The surface this nanobody covers is a mostly helical patch on a STAS/SEC14 domain-containing protein from Clostridia. Leucines and a histidine lie among several glutamates, and the adjoining loops carry lysine and arginine.

Target: MERYEVGLKKKSFSLSYNGGEIWCEHLDSLYDKKELLKEKFHQDLLNIGRPSTSSFLAVVLDESDVDLEILELIVEGFVGLKKQIRKVVFVGLTAKMKNYIKKRKTSTLFAMTCIDDLEKAKEWLITK

Starting nanobody: EVQLVESGGRLVRTGGSLRLSCAASGRSFSIVYAGWFRQAPGKEREVVAAILSRTGIAWHADFVKGRFTISRDNAKNTVYLQMNSLKPEDTAVYYCAALATDPNGYASAYWGQGTQVTVSS

Co-folded model of the target and the binder:
């Protein structure tokens, strides 16, 4: 099995975490397969947009080669969901990509941050 | 509730062109995101192209890049797929899907019934 096939098989899902509900968007472990990452996100966006899906999102990007085009696609997808999205945390971005998020978060209606420890990221999502 | 209706699918020869349309209708909705998906017999449904309605940012799968173009007309709540240089492997049922928001800002996903595209040798 090619390493990126593990990433393709990971499902994105809602989970309960310390009294809150979080959507875990798994876009990790896709390595240099940027078009597969975008394809997976486009498919998942339909699920993220459902009324029953959590307003708190962890976007897991560890071991995926993420560029500005990919980040803007993800952010603009969430911007289009308007009031449904309240908080987004990105996990596994490079320093350059974290700097992009730091600048971009001033222009969204939802809170955004980068936290590399997934458990700490989940804590941030459910913290008031 | 939103209804999506695809049109334009038919039989064409290799190298031919088609334009698919997806019209959205319903009460009090806004399209946020729309895409074209396809499913060939014995295969899983796959995304072909997508567009974010607010910005017009479009994405096309590698297997159609340079041949297919997604576009939208927000005033008509319609999304298009221009398909050029068609190949037999493009034969599939093509589905339109969209995320649409109600006046309260809640989104739901909607799918069309599908339109058959058949590309002959």
């Amino acid at each position: 099995m090619e390493r990126y096939e593990v990433g393709l098989k990971k499902k994105s899902f809602s989970l309960s975490y310390n009294g809150g509900e979080i959507w875990c968007e798994h876009l990790d472990s896709l390595y240099d397969k940027k078009e597969l990452l975008k394809e997976k996100f486009h498919q998942d966006l339909l699920n993220i947009g459902r009324p029953s899906t959590s307003s708190f999102l962890a976007v897991v990007l560890d071991e995926s080669d993420v560029d500005l085009e990919i980040l803007e696609l993800i952010v603009e997808g969430f911007v289009g969901l308007k009031k449904q999205i309240r908080k987004v945390v990105f996990v596994g971005l490079t320093a350059k990509m974290k700097n992009y998020i730091k600048k971009r978060k001033t222009s969204t209606l939802f809170a955004m941050t980068c936290i590399d420890d997934l458990e700490k990221a989940k804590e941030w999502l459910i913290t008031k | 509730e939103v209804q999506l209706v695809e049109s334009g699918g038919r039989l064409v020869r290799t190298g031919g062109s088609l334009r698919l349309s997806c019209a959205a209708s319903g009460r009090s909705f806004s399209i946020v995101y729309a895409g074209w998906f396809r499913q060939a017999p014995g295969k899983e449904r796959e995304v072909v192209a997508a567009i974010l309605s607010r910005t017009g940012i479009a994405w096309h799968a590698d297997f159609v890049k340079g041949r297919f173009t997604i576009s939208r007309d927000n005033a008509k709540n319609t999304v298009y797929l221009q398909m050029n240089s068609l190949k037999p492997e493009d034969t599939a049922v093509y589905y339109c899907a969209a995320l649409a928001t109600d006046p309260n800002g809640y989104a739901s996903a909607y799918w069309g019934q599908g339109t058959q595209v058949t590309v002959s040798s």

The structures and binding effects here are a prediction model's plausible guesses, not measurements. Numbering is sequential along each chain, rather than by an antibody scheme. Mutations are always in the binder, and each candidate is compared with its parent, the best design so far.

The first candidate is p.Leu99Ser, in CDR3, where the leucine rests against target Leu45, Leu46 and Gly49. In this model, the mutation appears to leave the binder far worse at binding, and it is dropped. No reliable pose emerges, but a small polar serine is probably a poor cover for those leucines.

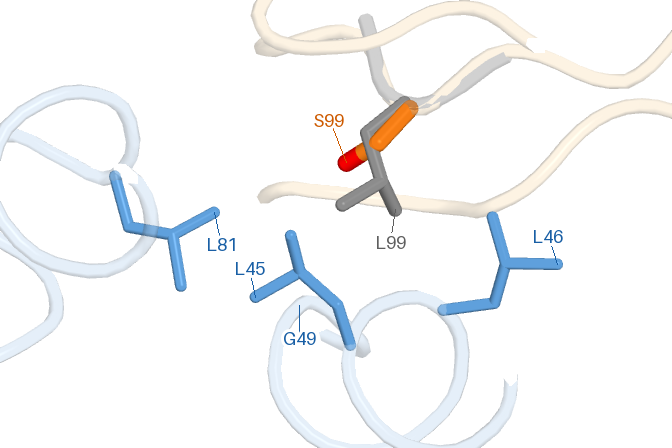
p.Leu99Ser is laid onto the parent's pose, with the old side chain gray, the new one orange, and target Leu45, Leu46, Gly49 and Leu81 blue. Throughout, dashed lines are the polar contacts of just the one model drawn; some don't hold up in repeat predictions, and the text doesn't count them.

With p.Leu99Ile, the same leucine gives way to its isomer. The binder bearing it is predicted to outperform the parent, and takes its place. Ile99 keeps target Leu45 and Leu46 and trades Gly49 for Leu81. Elsewhere, binder Val47 gains target His42 and binder Ser108 gains target Pro51, while binder Leu52 leaves target Glu76. Branching nearer the backbone may fit this leucine cluster better.

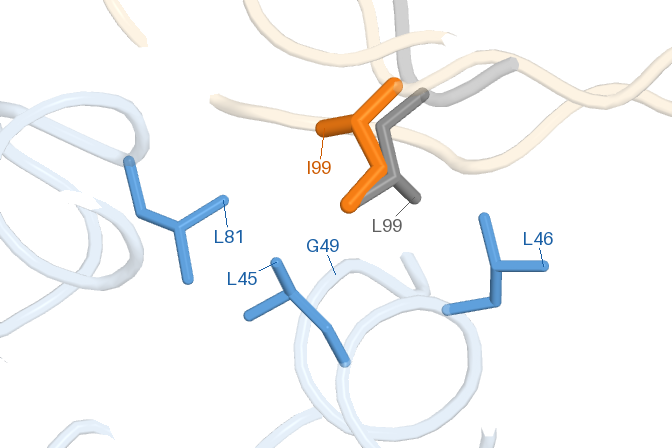
p.Leu99Ile is shown with target Leu45, Leu46, Gly49 and Leu81.

In CDR2, p.Arg54Ser + p.Ile57Arg replaces an arginine that forms a salt bridge with target Glu76, touches target Val79 and sits near target Arg104. Binder Ile57 has no consistent partner. Evaluated together, the mutations help predicted binding, and both are kept. Ser54 only grazes target Glu76 and Arg57 finds no stable contact, so new interactions don't explain the gain. Relief of repulsion from target Arg104 might.

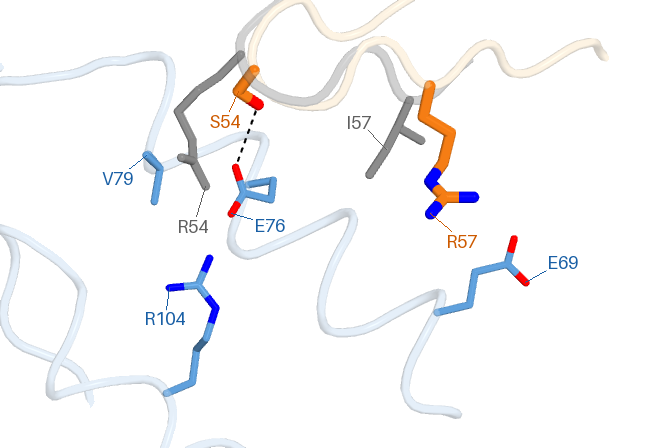
p.Arg54Ser + p.Ile57Arg is shown with target Glu69, Glu76, Val79 and Arg104.

Next, p.Ala98Met + p.Ala109Leu enlarges two CDR3 alanines. Ala98 just brushes target Leu46, while Ala109 packs against it and shares a backbone hydrogen bond with target Gly49. Per the model, the pair probably impairs recognition severely, so the parent stays. Met98 has no steady contact, Leu109 keeps target Leu46 without the hydrogen bond, and binder Ile99 loses target Leu45. Extra bulk at either site may shift the loop.

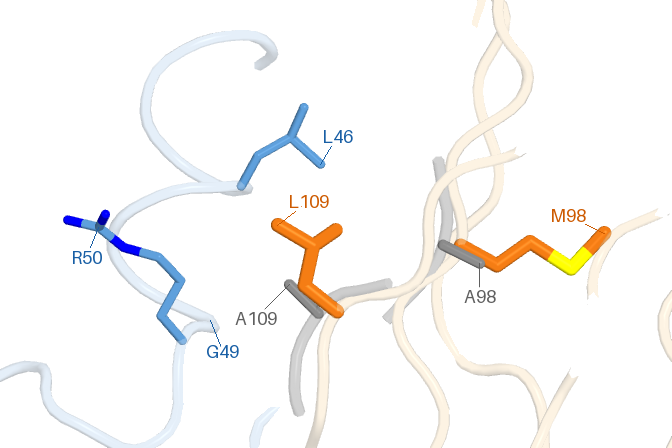
p.Ala98Met + p.Ala109Leu is shown with target Leu46, Gly49 and Arg50.

The candidate p.Tyr33Leu + p.Ala107Ser spans CDR1 and CDR3. Tyr33 hydrogen-bonds to the backbone and side chain of target His42 and lies against target His42, Leu45 and Leu46, while Ala107 touches target Leu81. In this model, the pair appears to make binding much worse, and it is discarded. The binder cannot be placed with confidence. Losing the tyrosine's ring and hydroxyl is a plausible cause, though the serine may contribute.

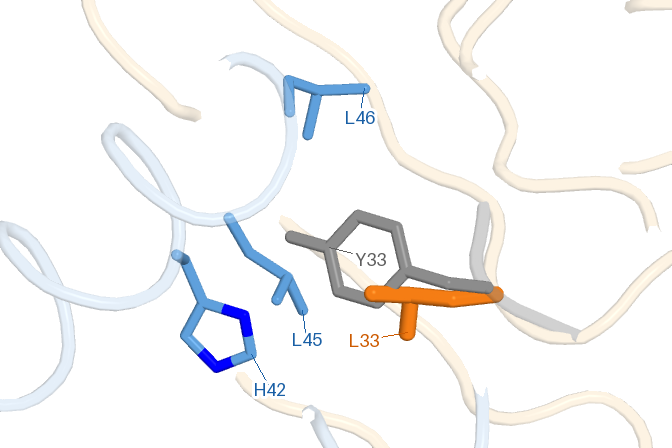
p.Tyr33Leu is laid onto the parent's pose beside target His42, Leu45 and Leu46.

In p.Ala107Arg + p.Ala109Leu, the alanines replaced are the one on target Leu81 and the one on target Leu46 and Gly49. This binder is predicted to underperform the parent badly and is set aside. Arg107 touches target Leu81 and Gln84, and Leu109 touches target Leu46 and Arg50. However, binder Tyr33 stops packing against target His42, and binder Phe37 leaves target Gln43. The larger side chains may gain local contacts at the expense of the overall fit.

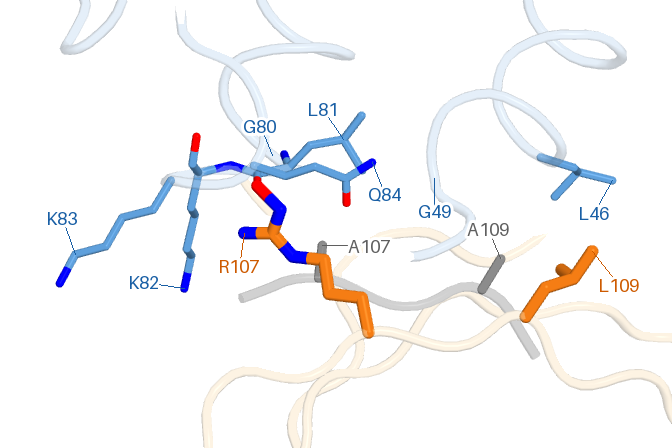
p.Ala107Arg + p.Ala109Leu is shown with target Leu46, Gly49, Gly80, Leu81, Lys82, Lys83 and Gln84.

The mutation p.Tyr33Trp enlarges the ring that engages target His42, Leu45 and Leu46. Evaluated on this parent, it hurts predicted binding and is not adopted. Trp33 still covers the leucines, but its packing and hydrogen bonding with the histidine are gone, which probably accounts for the decline.

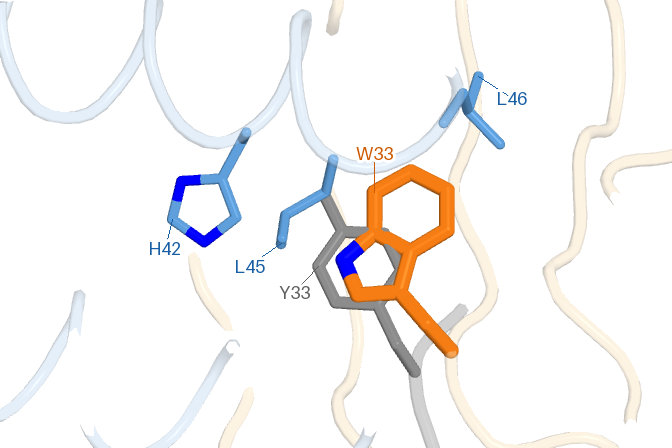
p.Tyr33Trp is shown with target His42, Leu45 and Leu46.

With p.Ser54Tyr + p.Ala109Gln, the serine skimming target Glu76 changes along with the alanine on target Leu46 and Gly49. Per the model, recognition probably suffers greatly, and neither is kept. Tyr54 reaches target Val79 and Gly80. Gln109 contacts target Leu46 and Arg50, hydrogen-bonding to the Leu46 backbone instead of Gly49. Binder Tyr33 again loses its packing on target His42, suggesting that added bulk disturbs how the binder sits.

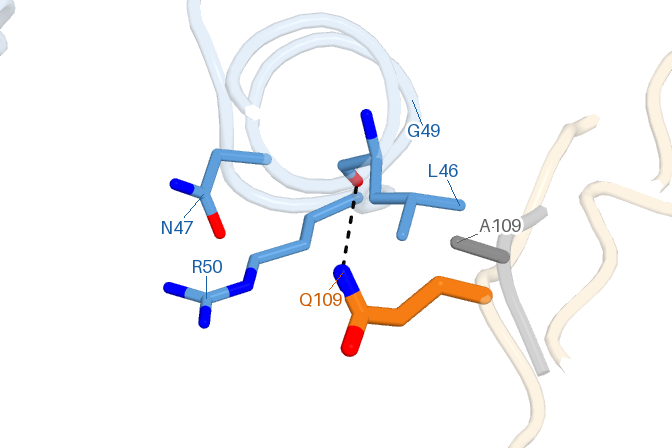
p.Ala109Gln is shown with target Leu46, Asn47, Gly49 and Arg50.

Back in CDR2, p.Ala50Arg replaces a methyl group that sits against target His42. In this model, it appears to leave the binder far worse at binding, so alanine stays. There is no trustworthy pose to inspect, but a long, charged side chain probably lacks room here.

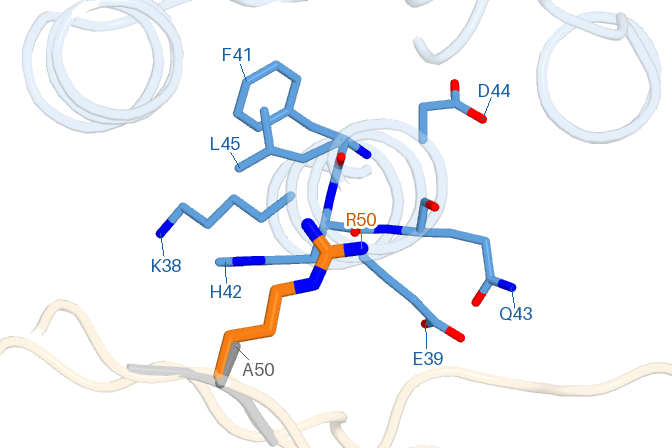
p.Ala50Arg is laid onto the parent's pose among target Lys38, Glu39, Phe41, His42, Gln43, Asp44 and Leu45.

In CDR3, p.Ile99Tyr + p.Gly105Met changes the isoleucine on target Leu45, Leu46 and Leu81, plus a glycine that hydrogen-bonds backbone to backbone with target Lys83. The binder bearing both is predicted to fall far below the parent and is dropped. It has no convincing pose. Tyrosine may crowd the leucines, or methionine may disfavor a loop shape that glycine allows.

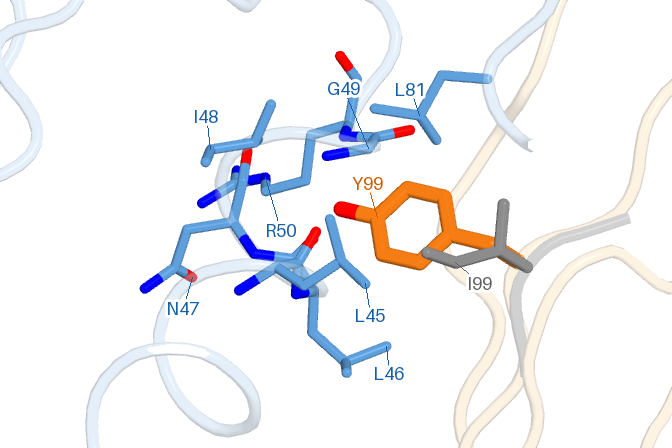
p.Ile99Tyr is laid onto the parent's pose among target Leu45, Leu46, Asn47, Ile48, Gly49, Arg50 and Leu81.

The candidate p.Ile99Leu + p.Gly105Lys alters those same contacts with the target's leucines and Lys83. On evaluation, it hurts computed binding severely, and the parent stands. Again the placement is uncertain. Leu99 supported a pose in the starting design, so suspicion falls on replacing Gly105, although that mutation is not tested alone.

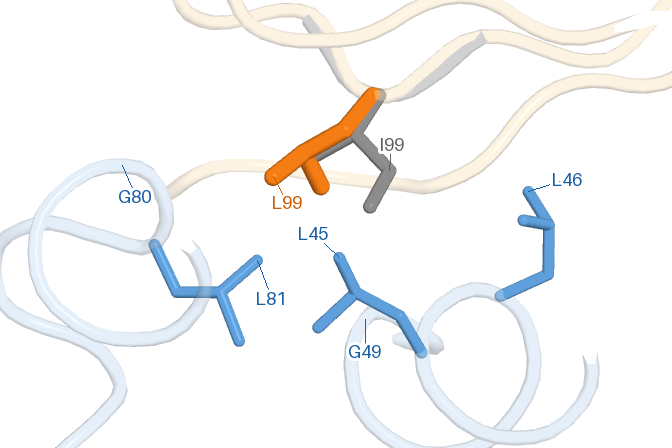
p.Ile99Leu is laid onto the parent's pose beside target Leu45, Leu46, Gly49, Gly80 and Leu81.

With p.Tyr33Asn, a short amide replaces the ring on target His42, Leu45 and Leu46. Per the model, this probably impairs recognition greatly, so tyrosine remains. No dependable pose results. Asparagine can form hydrogen bonds, but presumably lacks the reach and nonpolar surface to span the histidine and leucines.

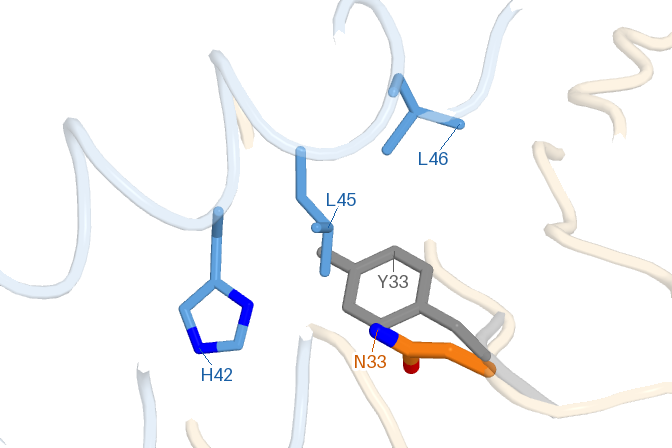
p.Tyr33Asn is laid onto the parent's pose beside target His42, Leu45 and Leu46.

The mutation p.Ala109Pro revisits the alanine that touches target Leu46 and bonds to the backbone of target Gly49. In this model, it appears to leave the binder better at binding, and this becomes the parent. Pro109 gives up those contacts to lean on target Arg50, while binder Ala107 gains a backbone hydrogen bond to target Gln84. Proline may hold CDR3 in a suitable shape. Since the Gly49 bond is dispensable here, its loss alone is unlikely to explain the leucine and glutamine candidates.

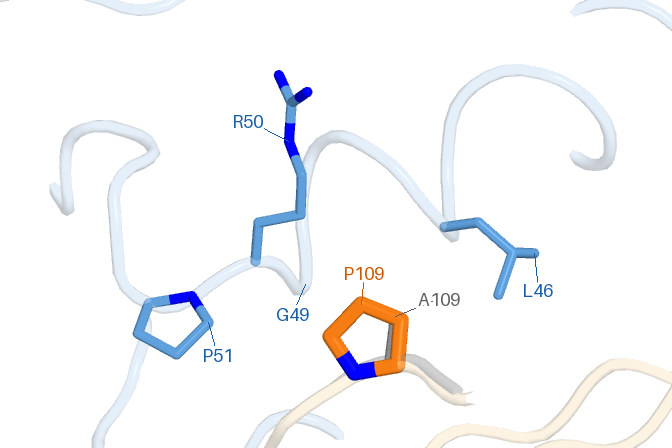
p.Ala109Pro is shown with target Leu46, Gly49, Arg50 and Pro51.

Next, p.Tyr33His puts a smaller ring where tyrosine hydrogen-bonds to target His42 and covers target Leu45 and Leu46. When evaluated, it hurts predicted binding and is not kept. His33 retains a hydrogen bond to target His42 and contact with Leu45, but loses the His42 backbone and Leu46. Binder Arg57 gains a salt bridge with target Glu76, while framework contacts with target His42 and Gln43 disappear. The ring is probably too small to span the patch.

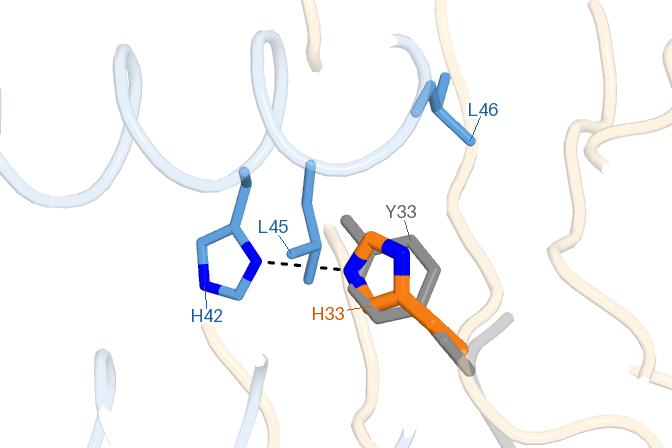
p.Tyr33His is shown with target His42, Leu45 and Leu46.

In CDR2, p.Trp59Asn replaces an indole that hydrogen-bonds to target Glu35 and lies across target Lys38, Glu39 and His42. Per the model, recognition is probably much poorer, so tryptophan stays. Asn59 reaches only target His42. Binder Asp62 gains a backbone hydrogen bond with target Glu39, but binder Val47 and Ala107 lose theirs to target Gln43 and Gln84, respectively. A broad ring seems suited to covering the nonpolar stems of this helix's charged side chains.

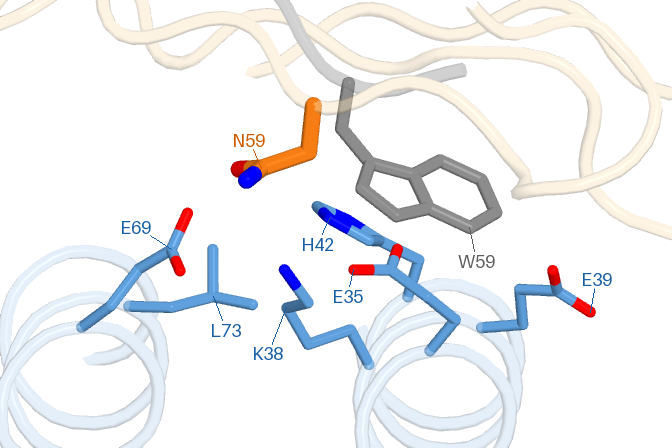
p.Trp59Asn is shown with target Glu35, Lys38, Glu39, His42, Glu69 and Leu73.

The candidate p.Tyr33Trp + p.Leu52Phe changes the tyrosine on target His42, Leu45 and Leu46, together with a CDR2 leucine on target Glu76 and Gly77. The binder bearing both is predicted to outperform the parent, and both are kept. Trp33 now hydrogen-bonds to target His42 and packs against it as well as the leucines. Phe52 keeps its predecessor's contacts and adds target His42, Leu45 and Leu73. Target Glu76 gains a hydrogen bond from binder Thr55 and a salt bridge from binder Arg57, while framework contacts with target Gln43 rearrange. Tryptophan alone lowers predicted binding on an earlier parent, so phenylalanine may help seat it. However, Phe52 is never tested alone, and Pro109 is now present too.

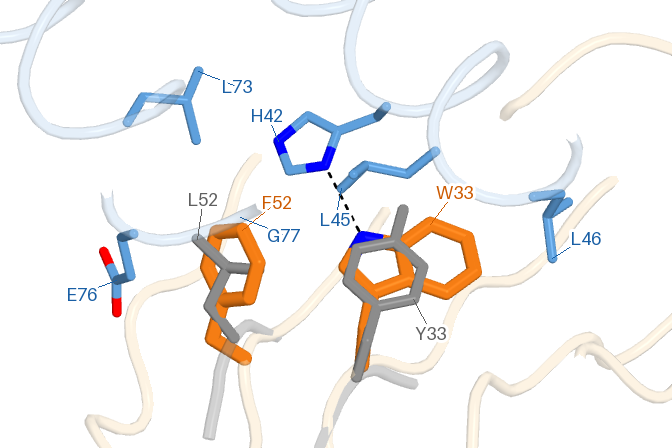
p.Tyr33Trp + p.Leu52Phe is shown with target His42, Leu45, Leu46, Leu73, Glu76 and Gly77.

That candidate is the best overall, carrying p.Tyr33Trp + p.Leu52Phe + p.Arg54Ser + p.Ile57Arg + p.Leu99Ile + p.Ala109Pro. It is predicted to bind far better than the start, with a confidently modelled interface.

Final nanobody: EVQLVESGGRLVRTGGSLRLSCAASGRSFSIVWAGWFRQAPGKEREVVAAIFSSTGRAWHADFVKGRFTISRDNAKNTVYLQMNSLKPEDTAVYYCAAIATDPNGYASPYWGQGTQVTVSS

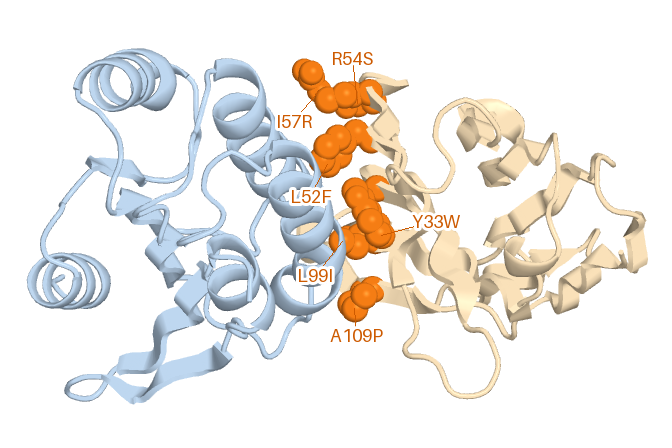
The final complex is shown with the target pale blue, the binder pale orange, and side chains that differ from the start as orange spheres.

For this target, the predictions favor closely fitted, largely nonpolar cover over its His42, Leu45, Leu46 and Leu81. On the binder, that means isoleucine at 99 and a large aromatic at 33 that hydrogen-bonds to the histidine: tyrosine, or tryptophan accompanied by Phe52. They also favor binder Trp59 across the helix bearing target Glu35 and Lys38. Near target Glu76 and Arg104, the preferred binder arrangement is serine at 54 with arginine at 57. In CDR3, it is proline at 109, with Gly105 and Ala107 making backbone hydrogen bonds to target Lys83 and Gln84.

The predictions argue against small polar residues at binder positions 33, 59 and 99, and against arginine in place of binder Ala50. Long side chains at 98, 105, 107 and 109 also look risky, though that evidence comes entirely from paired mutations. Above all, be wary of extra contacts that come at the cost of covering the target's histidine and its neighboring leucines.